# Editing an antibody Fv against a bacterial J domain-containing protein

The target was a bacterial J domain-containing protein, possibly a single domain of it: MTSSRDYYGILGLKESASFEDIKKRFRQLALKYHPDRNPGDPISEEMFKLVAEAYHVLSDQERRRLYDHKGHEGLKERGYRGFKRTADVLRTFSSEFFDFLGIAGTGSQRHPSRGADLCF

The starting Fv, numbered sequentially along each chain, was: VH: QVQLQQPGAELVKPGASVKLSCKASGYTFTAGMMNWVKQRPGQGLEWIGNINEVSGYVNYNEKFKRKATLTVDTSSSTAYMQLSSLTSDDSAVYYCVRLDLENVSKLYWGQGTLVTVSA VL: DIVMTQAAPSVSVTPGESVSISCRSSKSLQNSAGNTYLYWFLQRPGQSPQLLIYRASNLASGVPDRFSGSGSGTAFTLRISRVEAEDVGVYYCLQMKGYPYTFGAGTKLELK

Predicted structure:
């Protein structure tokens, strides 16, 4: 048994989950732990960042393959980093929040930036 | 059913380092934070820091930032705390404490490791 | 840092009677949504601490309902009804509103 189950476990999915399943669970959990719904709650902030990390890895075909095959060590070797702050999540996924979650990025950004997180 | 297994005791010399382990078991996967807490004999509790079991991000109490290093090995479900440059002030019981991020009522303590720094 | 104060270092109680243990914080532990990040633990002699109350007023699983917690801002109370011998130990409050997490100094419960 490997660490490759933790992102799937975070999203409540099996390793065989489709992209649509991954996207649906991200929507549900990102709204649940969103900082606007959980102001000043460090526990929810940790979960929000972790849900976003799981989605960021599993929603990208290349990162998902690497994670499924080599787990966290494979991601780390390729320089992958998760999210340090909730603002980084909101910036990265602002178009997803706008498009299918109905939430515009709050005050800090107009559109997600992908450049800072493309180091794998 | 959750168990956090810690070694019972460590005897170490001043100036040395020690790496304490905390092996988690007895639950199906949930996202969690592993916290570390210090208790000197006959004294209260101090929070050292915590680590996200998945991401590896660490939050340190500033008081311990130069003393403690927190890591996790997800393949073995084990969290570690390394204490450096040991002095008699570091003699204490050290607990690992797991907080389930998905259910905040699920907070469990390990048995503690007694660290004795002997000149 | 949020300072947690348990003014009484010990309390004595006759078995079967009730006792209250107080804890104060230097800042509000309540967020704007009304959640309160205060926890109570019991450390019995020779044991690791055990969770009694989470989020100020919620009873942890397996804890007898003669324990209850109250408070919502900076002042918190743990009440123990019909105290039994197994309740002897040191009671700690903990805030998890902000880093670093901080404990009160503890209140020792003694019989008689």
């Amino acid at each position: 048994m490997t660490s490759s189950r933790d992102y799937y476990g975070i999203l409540g999915l099996k390793e065989s989950a489709s992209f649509e399943d991954i996207k649906k669970r991200f929507r549900q959990l990102a709204l649940k732990y969103h900082p606007d719904r959980n102001p000043g709650d460090p526990i929810s902030e940790e979960m929000f960042k972790l849900v976003a990390e799981a989605y960021h890895v599993l929603s990208d075909q290349e990162r998902r393959r690497l994670y499924d095959h080599k787990g966290h060590e494979g991601l780390k070797e390729r320089g992958y980093r998760g999210f340090k702050r909730t603002a980084d999540v909101l910036r990265t996924f602002s178009s997803e929040f706008f498009d299918f979650l109905g939430i515009a990025g709050t005050g800090s950004q107009r559109h997600p930036s992908r450049g800072a997180d493309l180091c794998f | 059913q959750v168990q956090l297994q810690q070694p019972g005791a460590e005897l170490v010399k001043p100036g040395a380092s020690v790496k304490l382990s905390c092996k988690a078991s007895g639950y199906t996967f949930t996202a969690g934070m592993m916290n570390w807490v210090k208790q000197r004999p006959g004294q209260g509790l101090e929070w050292i820091g915590n680590i996200n079991e998945v991401s590896g991000y660490v939050n340190y109490n500033e008081k311990f930032k130069r003393k403690a290093t927190l890591t996790v090995d997800t393949s073995s479900s084990t969290a570690y705390m390394q204490l450096s440059s040991l002095t008699s002030d570091d003699s204490a019981v050290y607990y690992c404490v797991r907080l389930d991020l998905e259910n905040v009522s699920k907070l469990y303590w390990g048995q503690g490791t007694l660290v004795t720094v002997s000149a | 840092d949020i300072v947690m104060t348990q003014a009484a270092p010990s309390v004595s109680v006759t078995p079967g009677e009730s006792v209250s243990i107080s804890c104060r914080s230097s800042k509000s532990l309540q967020n704007s949504a009304g959640n309160t990040y205060l926890y109570w633990f019991l450390q019995r002699p020779g044991q690791s601490p055990q969770l009694l109350i989470y989020r100020a007023s919620n009873l942890a699983s397996g804890v007898p309902d003669r324990f209850s917690g109250s408070g919502s801002g900076t002042a918190f109370t743990l009440r123990i009804s019909r105290v039994e011998a197994e309740d002897v130990g040191v009671y700690y409050c903990l805030q998890m509103k902000g880093y670093p997490y901080t404990f009160g100094a503890g209140t020792k419960l003694e019989l008689k």

Every structure and effect on binding described here was a computed prediction, best read as a reasonable guess rather than a measurement.

## CDR-L3 and CDR-H2

Trial 1 changed K to R at position 97 of VL, after which the binder was predicted to bind more tightly. In CDR-L3, lysine had only grazed target G40 and P42, whereas arginine rested against G40 and hydrogen-bonded to its backbone. Arginine's broad guanidinium group probably suited the exposed backbone of this target loop. Elsewhere, VH N52 met target L50, VL N31 met target P39, and VL R55 formed a salt bridge with target D41. This design became the current lead.

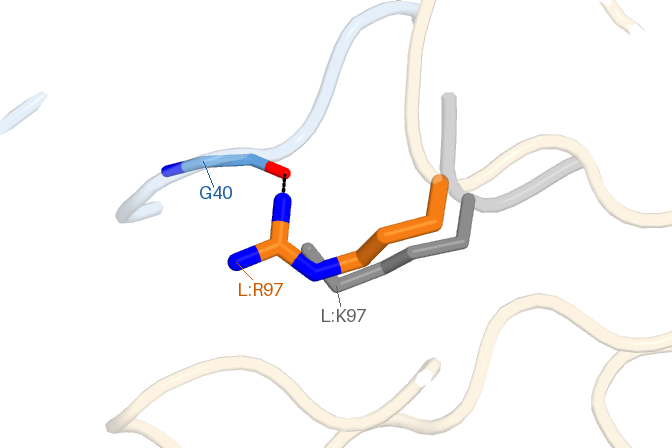
K to R at VL position 97 near target G40, with the old side chain gray, the new one orange and target residues blue, as in all close-ups. Dashes in these pictures mark polar contacts in a single prediction; some don't hold up in repeat predictions, and the text doesn't count them.

Trial 2 changed E to P at position 53 of VH, and binding was expected to fall far below that of the current lead. The glutamate, in CDR-H2, had lain against target M1; with proline, the complex could not be placed reliably. Proline restricts the backbone and lacks an amide hydrogen, so it may have distorted the loop. The edit was dropped.

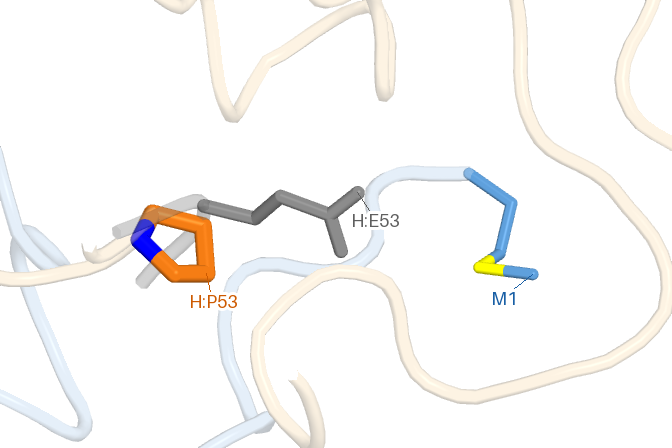
E to P at VH position 53, with target M1.

In trial 3, with N to F at position 52 of VH, the binder's modelled hold on the target was much weaker. This CDR-H2 asparagine had touched target L50, and the variant gave no dependable binding arrangement. A leucine neighbour might seem to invite a hydrophobic ring, but this site may have needed something small and polar. Asparagine stayed.

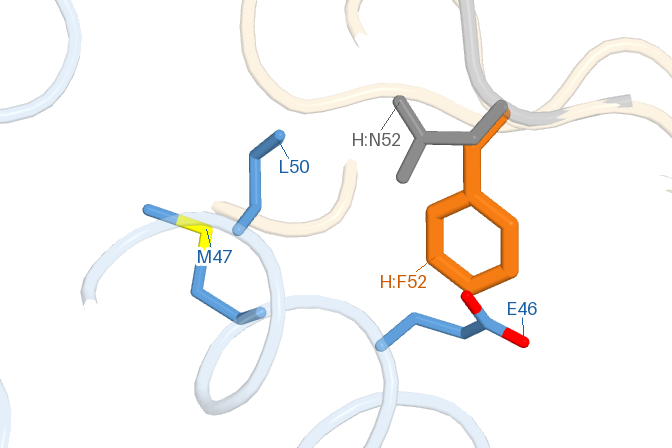
N to F at VH position 52, laid onto the earlier design's pose, with target E46, M47 and L50.

Trial 4 combined F to K at position 29 of VH, V to W at position 54 of VH, and R to M at position 97 of VL. After these edits, the binder was predicted to bind far more loosely. VH F29, in CDR-H1, had covered target D6, G9 and I10, and VH V54, in CDR-H2, had met target D6, Y7, I10 and L50. VL R97 had supplied the bond to target G40. No trustworthy complex emerged, and the loss could not be assigned to any single edit. None was kept.

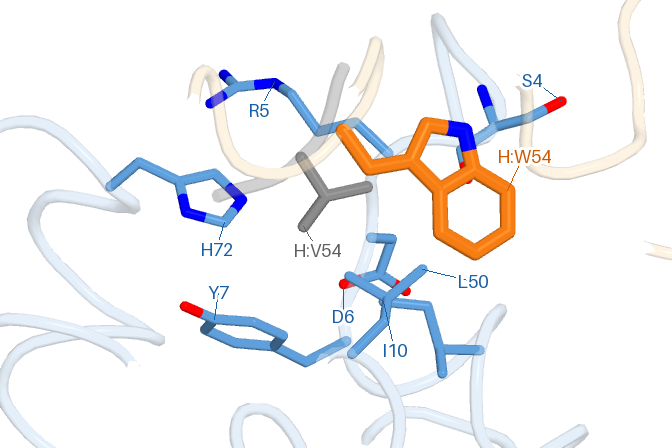
V to W at VH position 54, with target residues including D6, Y7, I10 and L50.

Trial 5 changed R to F at position 97 of VL, and expected binding dropped sharply relative to the current lead. The variant's position on the target was uncertain. Phenylalanine's side chain cannot reproduce arginine's hydrogen bond to the backbone of target G40, which plausibly contributed. Arginine was retained.

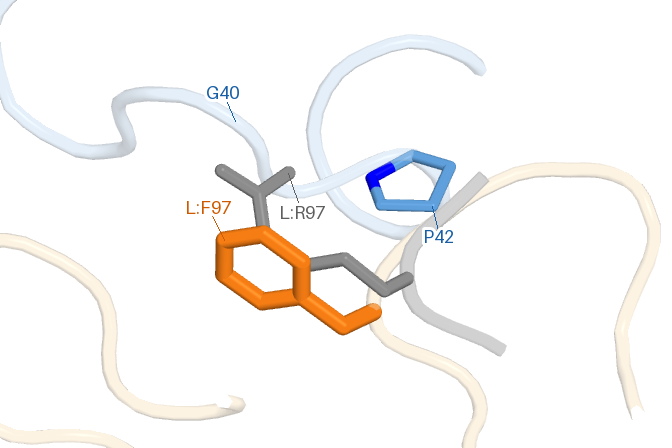
R to F at VL position 97, with target G40 and P42.

## The VH loops and the target's helices

In trial 6, with T replacing F at position 29 of VH, the predicted hold was weaker. Phenylalanine had spread over target D6, G9 and I10, but threonine merely brushed target S4. VH V54 also traded its contact with target D6 for one with R5. Glycine leaves a flat spot on a helix that a ring can cover, and threonine was probably too short to do so. The edit was set aside.

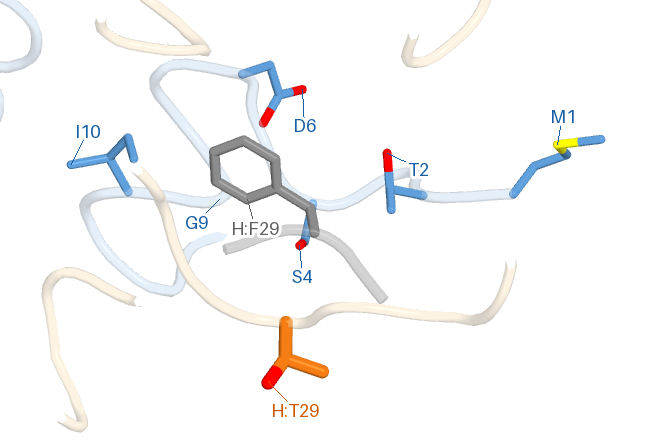
F to T at VH position 29, with target residues including S4, D6, G9 and I10.

After trial 7 changed E to D at position 102 of VH, the binder was predicted to bind more loosely. The CDR-H3 glutamate had leaned on target M47. Aspartate instead made a salt bridge with target K32 and a hydrogen bond to target Y33. Exposed polar contacts often gain little because they compete with water, and these apparently did not repay the lost packing. Glutamate remained.

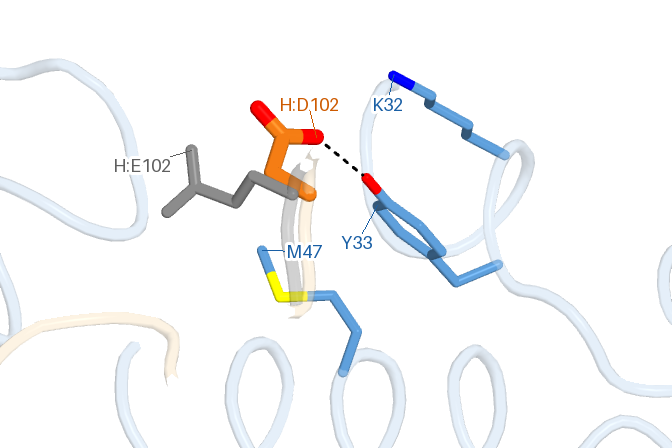
E to D at VH position 102, with target K32, Y33 and M47.

Trial 8 changed A to I at position 31 of VH, and binding was expected to decrease greatly against the current lead. This CDR-H1 alanine had touched target M47 in the starting design. Isoleucine yielded no reliable placement, perhaps because its branched side chain needed more room than the site offered. Alanine was kept.

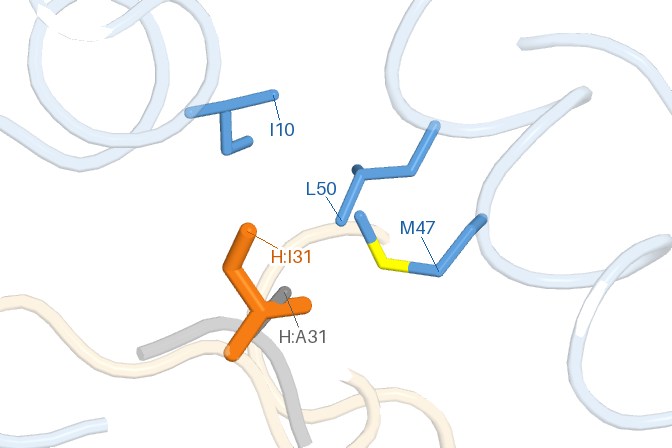
A to I at VH position 31, with target I10, M47 and L50.

In trial 9, with V to I at position 54 of VH, the modelled hold was stronger. Isoleucine kept valine's contacts with target D6, I10 and L50, although the contact with target Y7 dropped out, as did the salt bridge from VL R55 to target D41. The contacts alone did not explain the gain; an extra carbon may simply have filled this largely hydrophobic site better. The variant became the current lead.

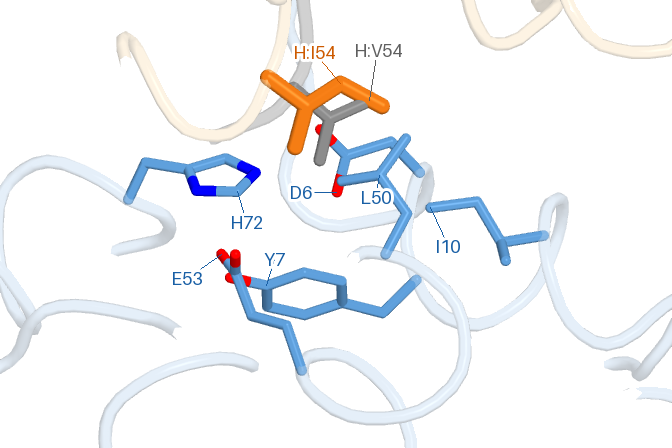
V to I at VH position 54, with target D6, Y7, I10, L50, E53 and H72.

Trial 10 changed L to M at position 101 of VH, after which predicted binding was far looser. Leucine, in CDR-H3, had sat against target I43 and E46, and methionine reached M47 as well. The bridge from VL R55 to target D41 returned, while VH N52 lost touch with target L50. These shifts did not readily account for so large a loss, though leucine's more compact shape may have mattered. The edit was discarded.

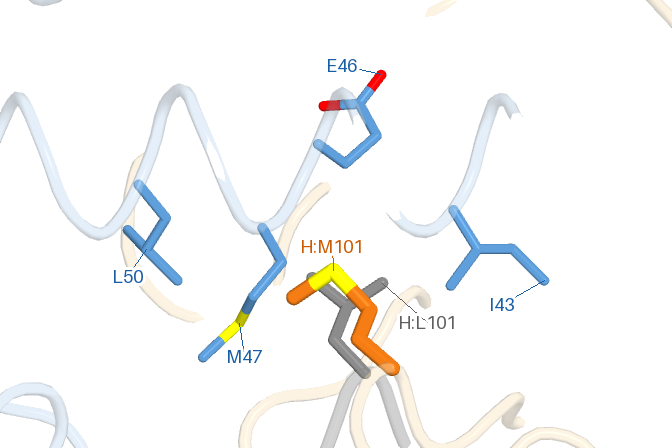
L to M at VH position 101, with target I43, E46, M47 and L50.

## Around target G40, P42 and L50

Trial 11 changed R to L at position 97 of VL, and binding was expected to fall well below that of the current lead. Leucine only skimmed target G40 and P42, without arginine's backbone hydrogen bond. Together with the lysine and phenylalanine results, this suggested that the site favored a long side chain well placed to donate hydrogen bonds. Arginine stayed.

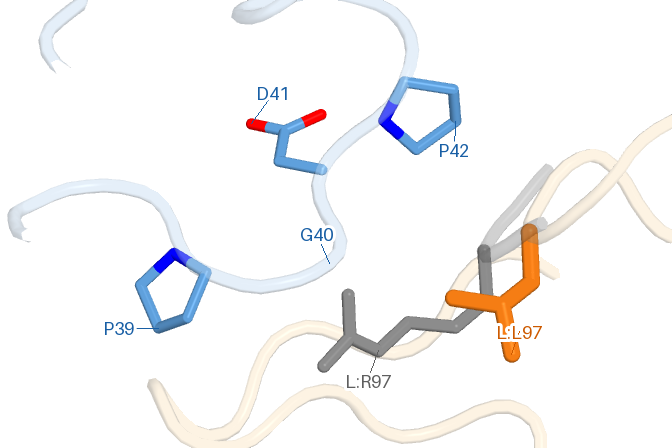
R to L at VL position 97, with target P39, G40, D41 and P42.

In trial 12, with Y to W at position 101 of VL, the predicted hold was about the same. The CDR-L3 tyrosine had rested on target P42, whereas tryptophan made no consistent contact with the target. Tyrosine's contact therefore seemed to contribute little on balance. The current lead was unchanged.

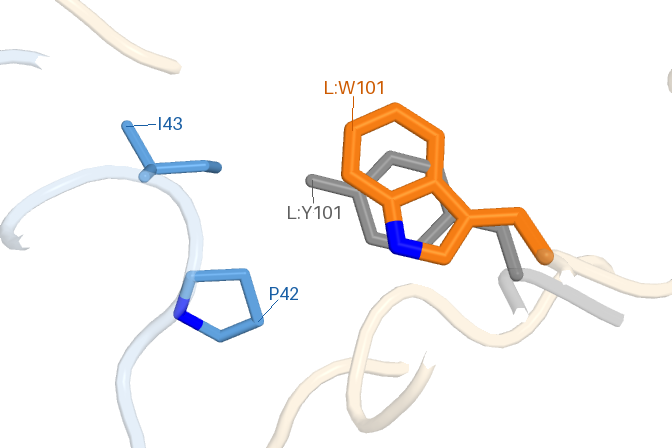
Y to W at VL position 101, with target P42 and I43.

After trial 13 changed N to D at position 52 of VH, the binder was predicted to bind much more loosely. Asparagine had touched target L50, and aspartate left the complex without a credible arrangement. The two are similar in size, so a likely cause was the negative charge near target E46, or the loss of the amide's hydrogen-bond donor. Like phenylalanine, aspartate could not donate such a bond, and it too was dropped.

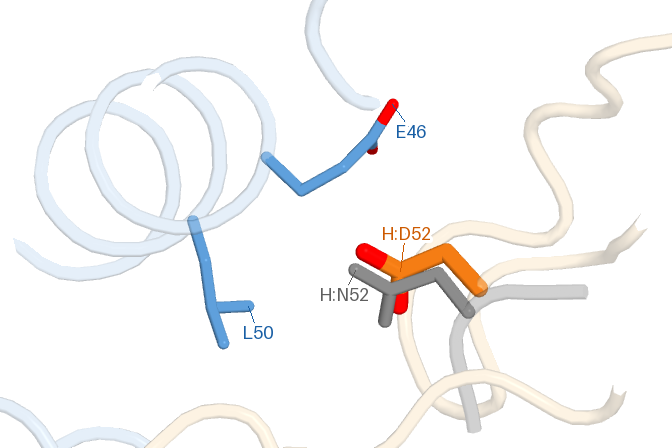
N to D at VH position 52, with target E46 and L50.

## The target's loops and the CDRs of both chains

Trial 14 combined Y to E at position 57 of VH, L to F at position 99 of VH, and S to A at position 32 of VL. Binding was expected to decrease steeply relative to the current lead. In CDR-H2, VH Y57 had lain along target G82, F83 and K84 and hydrogen-bonded to the G82 backbone; glutamate retained only K84. In CDR-H3, VH F99 lacked leucine's contact with target I43. The CDR-L1 alanine, like serine, made only glancing contact near target P39.

Elsewhere, VL N31 bonded to target D41 and VL Y37 reached target I43, but VH N52, VH E102 and VL R97 lost packing. The VH edits looked the likelier causes, although neither was tested alone. All three were abandoned.

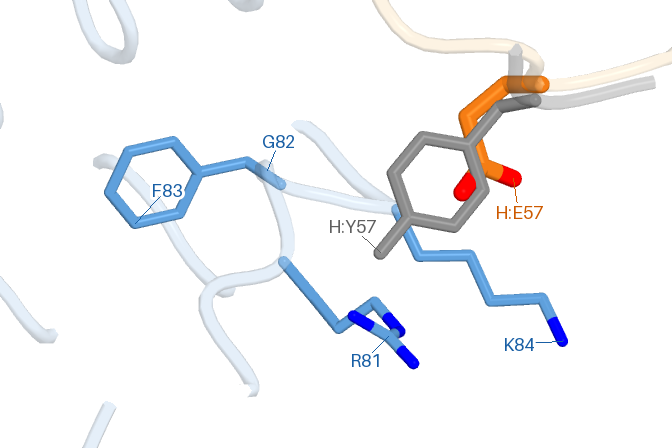
Y to E at VH position 57, with target R81, G82, F83 and K84.

In trial 15, with Y to F at position 101 of VL, the modelled hold was stronger. Both rings rested on target P42, so the contacts did not explain the difference. Removing the hydroxyl may have avoided burying a polar group, while preserving a fit to the proline that tryptophan had lacked. This design became the current lead.

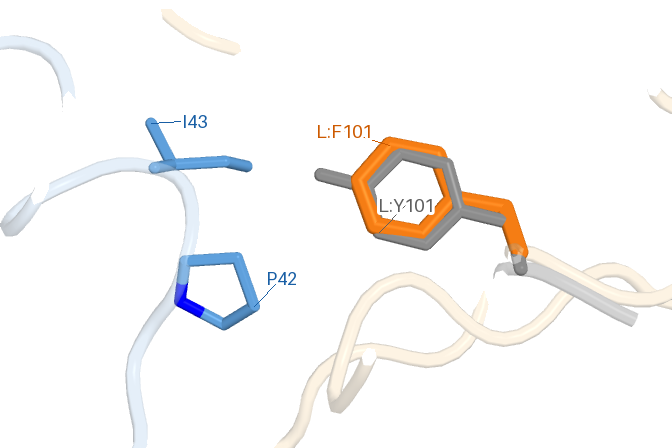
Y to F at VL position 101, with target P42 and I43.

Trial 16 applied E to P at position 53 of VH to this newer design, and predicted binding was far looser. Neither residue made steady target contact, yet the binder shifted. VL N31 and S32 gained hydrogen bonds to target D41 and the R37 backbone, respectively, while VH L99, VH E102 and VL R97 lost their packing on target I43, M47 and G40. As in trial 2, a distorted CDR-H2 was a plausible cause. Glutamate was retained.

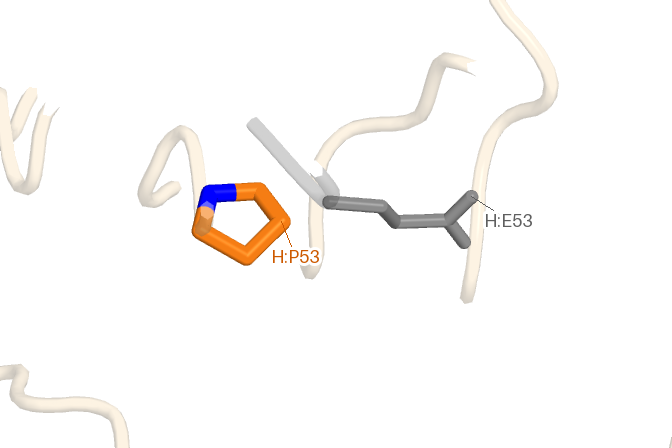
E to P at VH position 53, with no target residue close enough to be drawn.

Trial 17 combined F to Y at position 29 of VH, Y to F at position 39 of VL, and Y to H at position 99 of VL. Binding was expected to increase over the current lead. VH F29 had by then touched only target D6, whereas tyrosine covered G9 too. In CDR-L1, VL F39 gave up tyrosine's faint contact with target I43. In CDR-L3, VL H99 stayed on target P42 but lost tyrosine's hydrogen bond to target E46. VL R97 also lost its packing on target G40. No edit could be credited individually, and all three were carried forward.

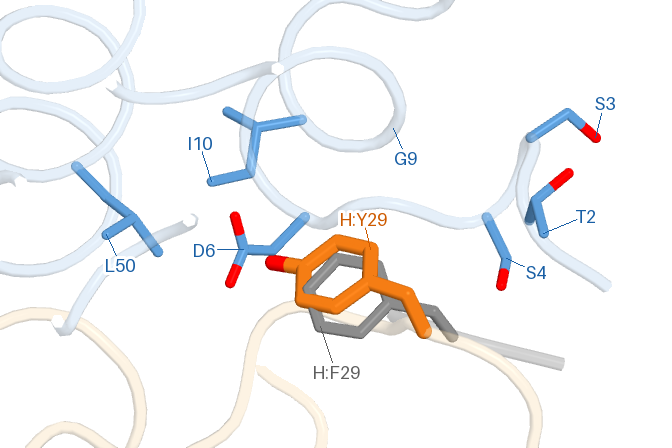
F to Y at VH position 29, with target residues including D6, G9 and I10.

## The whole interface

The design from trial 17 was the best overall, with a confidently modelled interface and far better predicted binding than the start. It carried Y29 and I54 in VH, and F39, R97, H99 and F101 in VL.

Its sequence was: VH: QVQLQQPGAELVKPGASVKLSCKASGYTYTAGMMNWVKQRPGQGLEWIGNINEISGYVNYNEKFKRKATLTVDTSSSTAYMQLSSLTSDDSAVYYCVRLDLENVSKLYWGQGTLVTVSA VL: DIVMTQAAPSVSVTPGESVSISCRSSKSLQNSAGNTYLFWFLQRPGQSPQLLIYRASNLASGVPDRFSGSGSGTAFTLRISRVEAEDVGVYYCLQMRGHPFTFGAGTKLELK

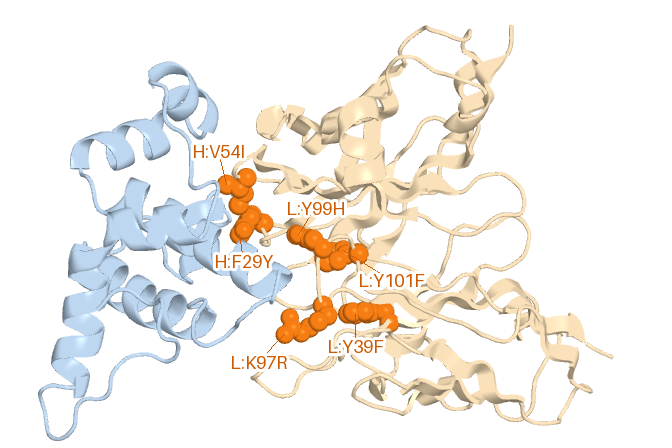
The final complex, with the target pale blue, the binder pale orange and side chains that differ from the start shown as orange spheres.

Against the target's helices, the predictions favored an aromatic ring at VH 29 over target D6 and G9, and isoleucine at VH 54 against target I10 and L50. They preferred a small alanine at VH 31 and a neutral amide at VH 52, which in the final complex hydrogen-bonded to target E46 alongside VH N59. VH L99, L101 and E102 covered target I43 and M47.

At the target's loops, the predictions favored arginine at VL 97, ultimately bonded to the backbone of target P39 and G40, with phenylalanine at VL 101 on nearby P42. VL N31, S32 and Y37 engaged the stretch from target R37 to D41. VH Y57 held target G82 to K84, though its value was never isolated.

The predictions argued against proline at VH 53, a ring or negative charge at VH 52, extra bulk at VH 31, methionine at VH 101, shorter side chains at VH 29 or 102, and hydrophobic replacements at VL 97. Overall, they favored modest refinements of fit and well-placed hydrogen bonds over simply adding contacts.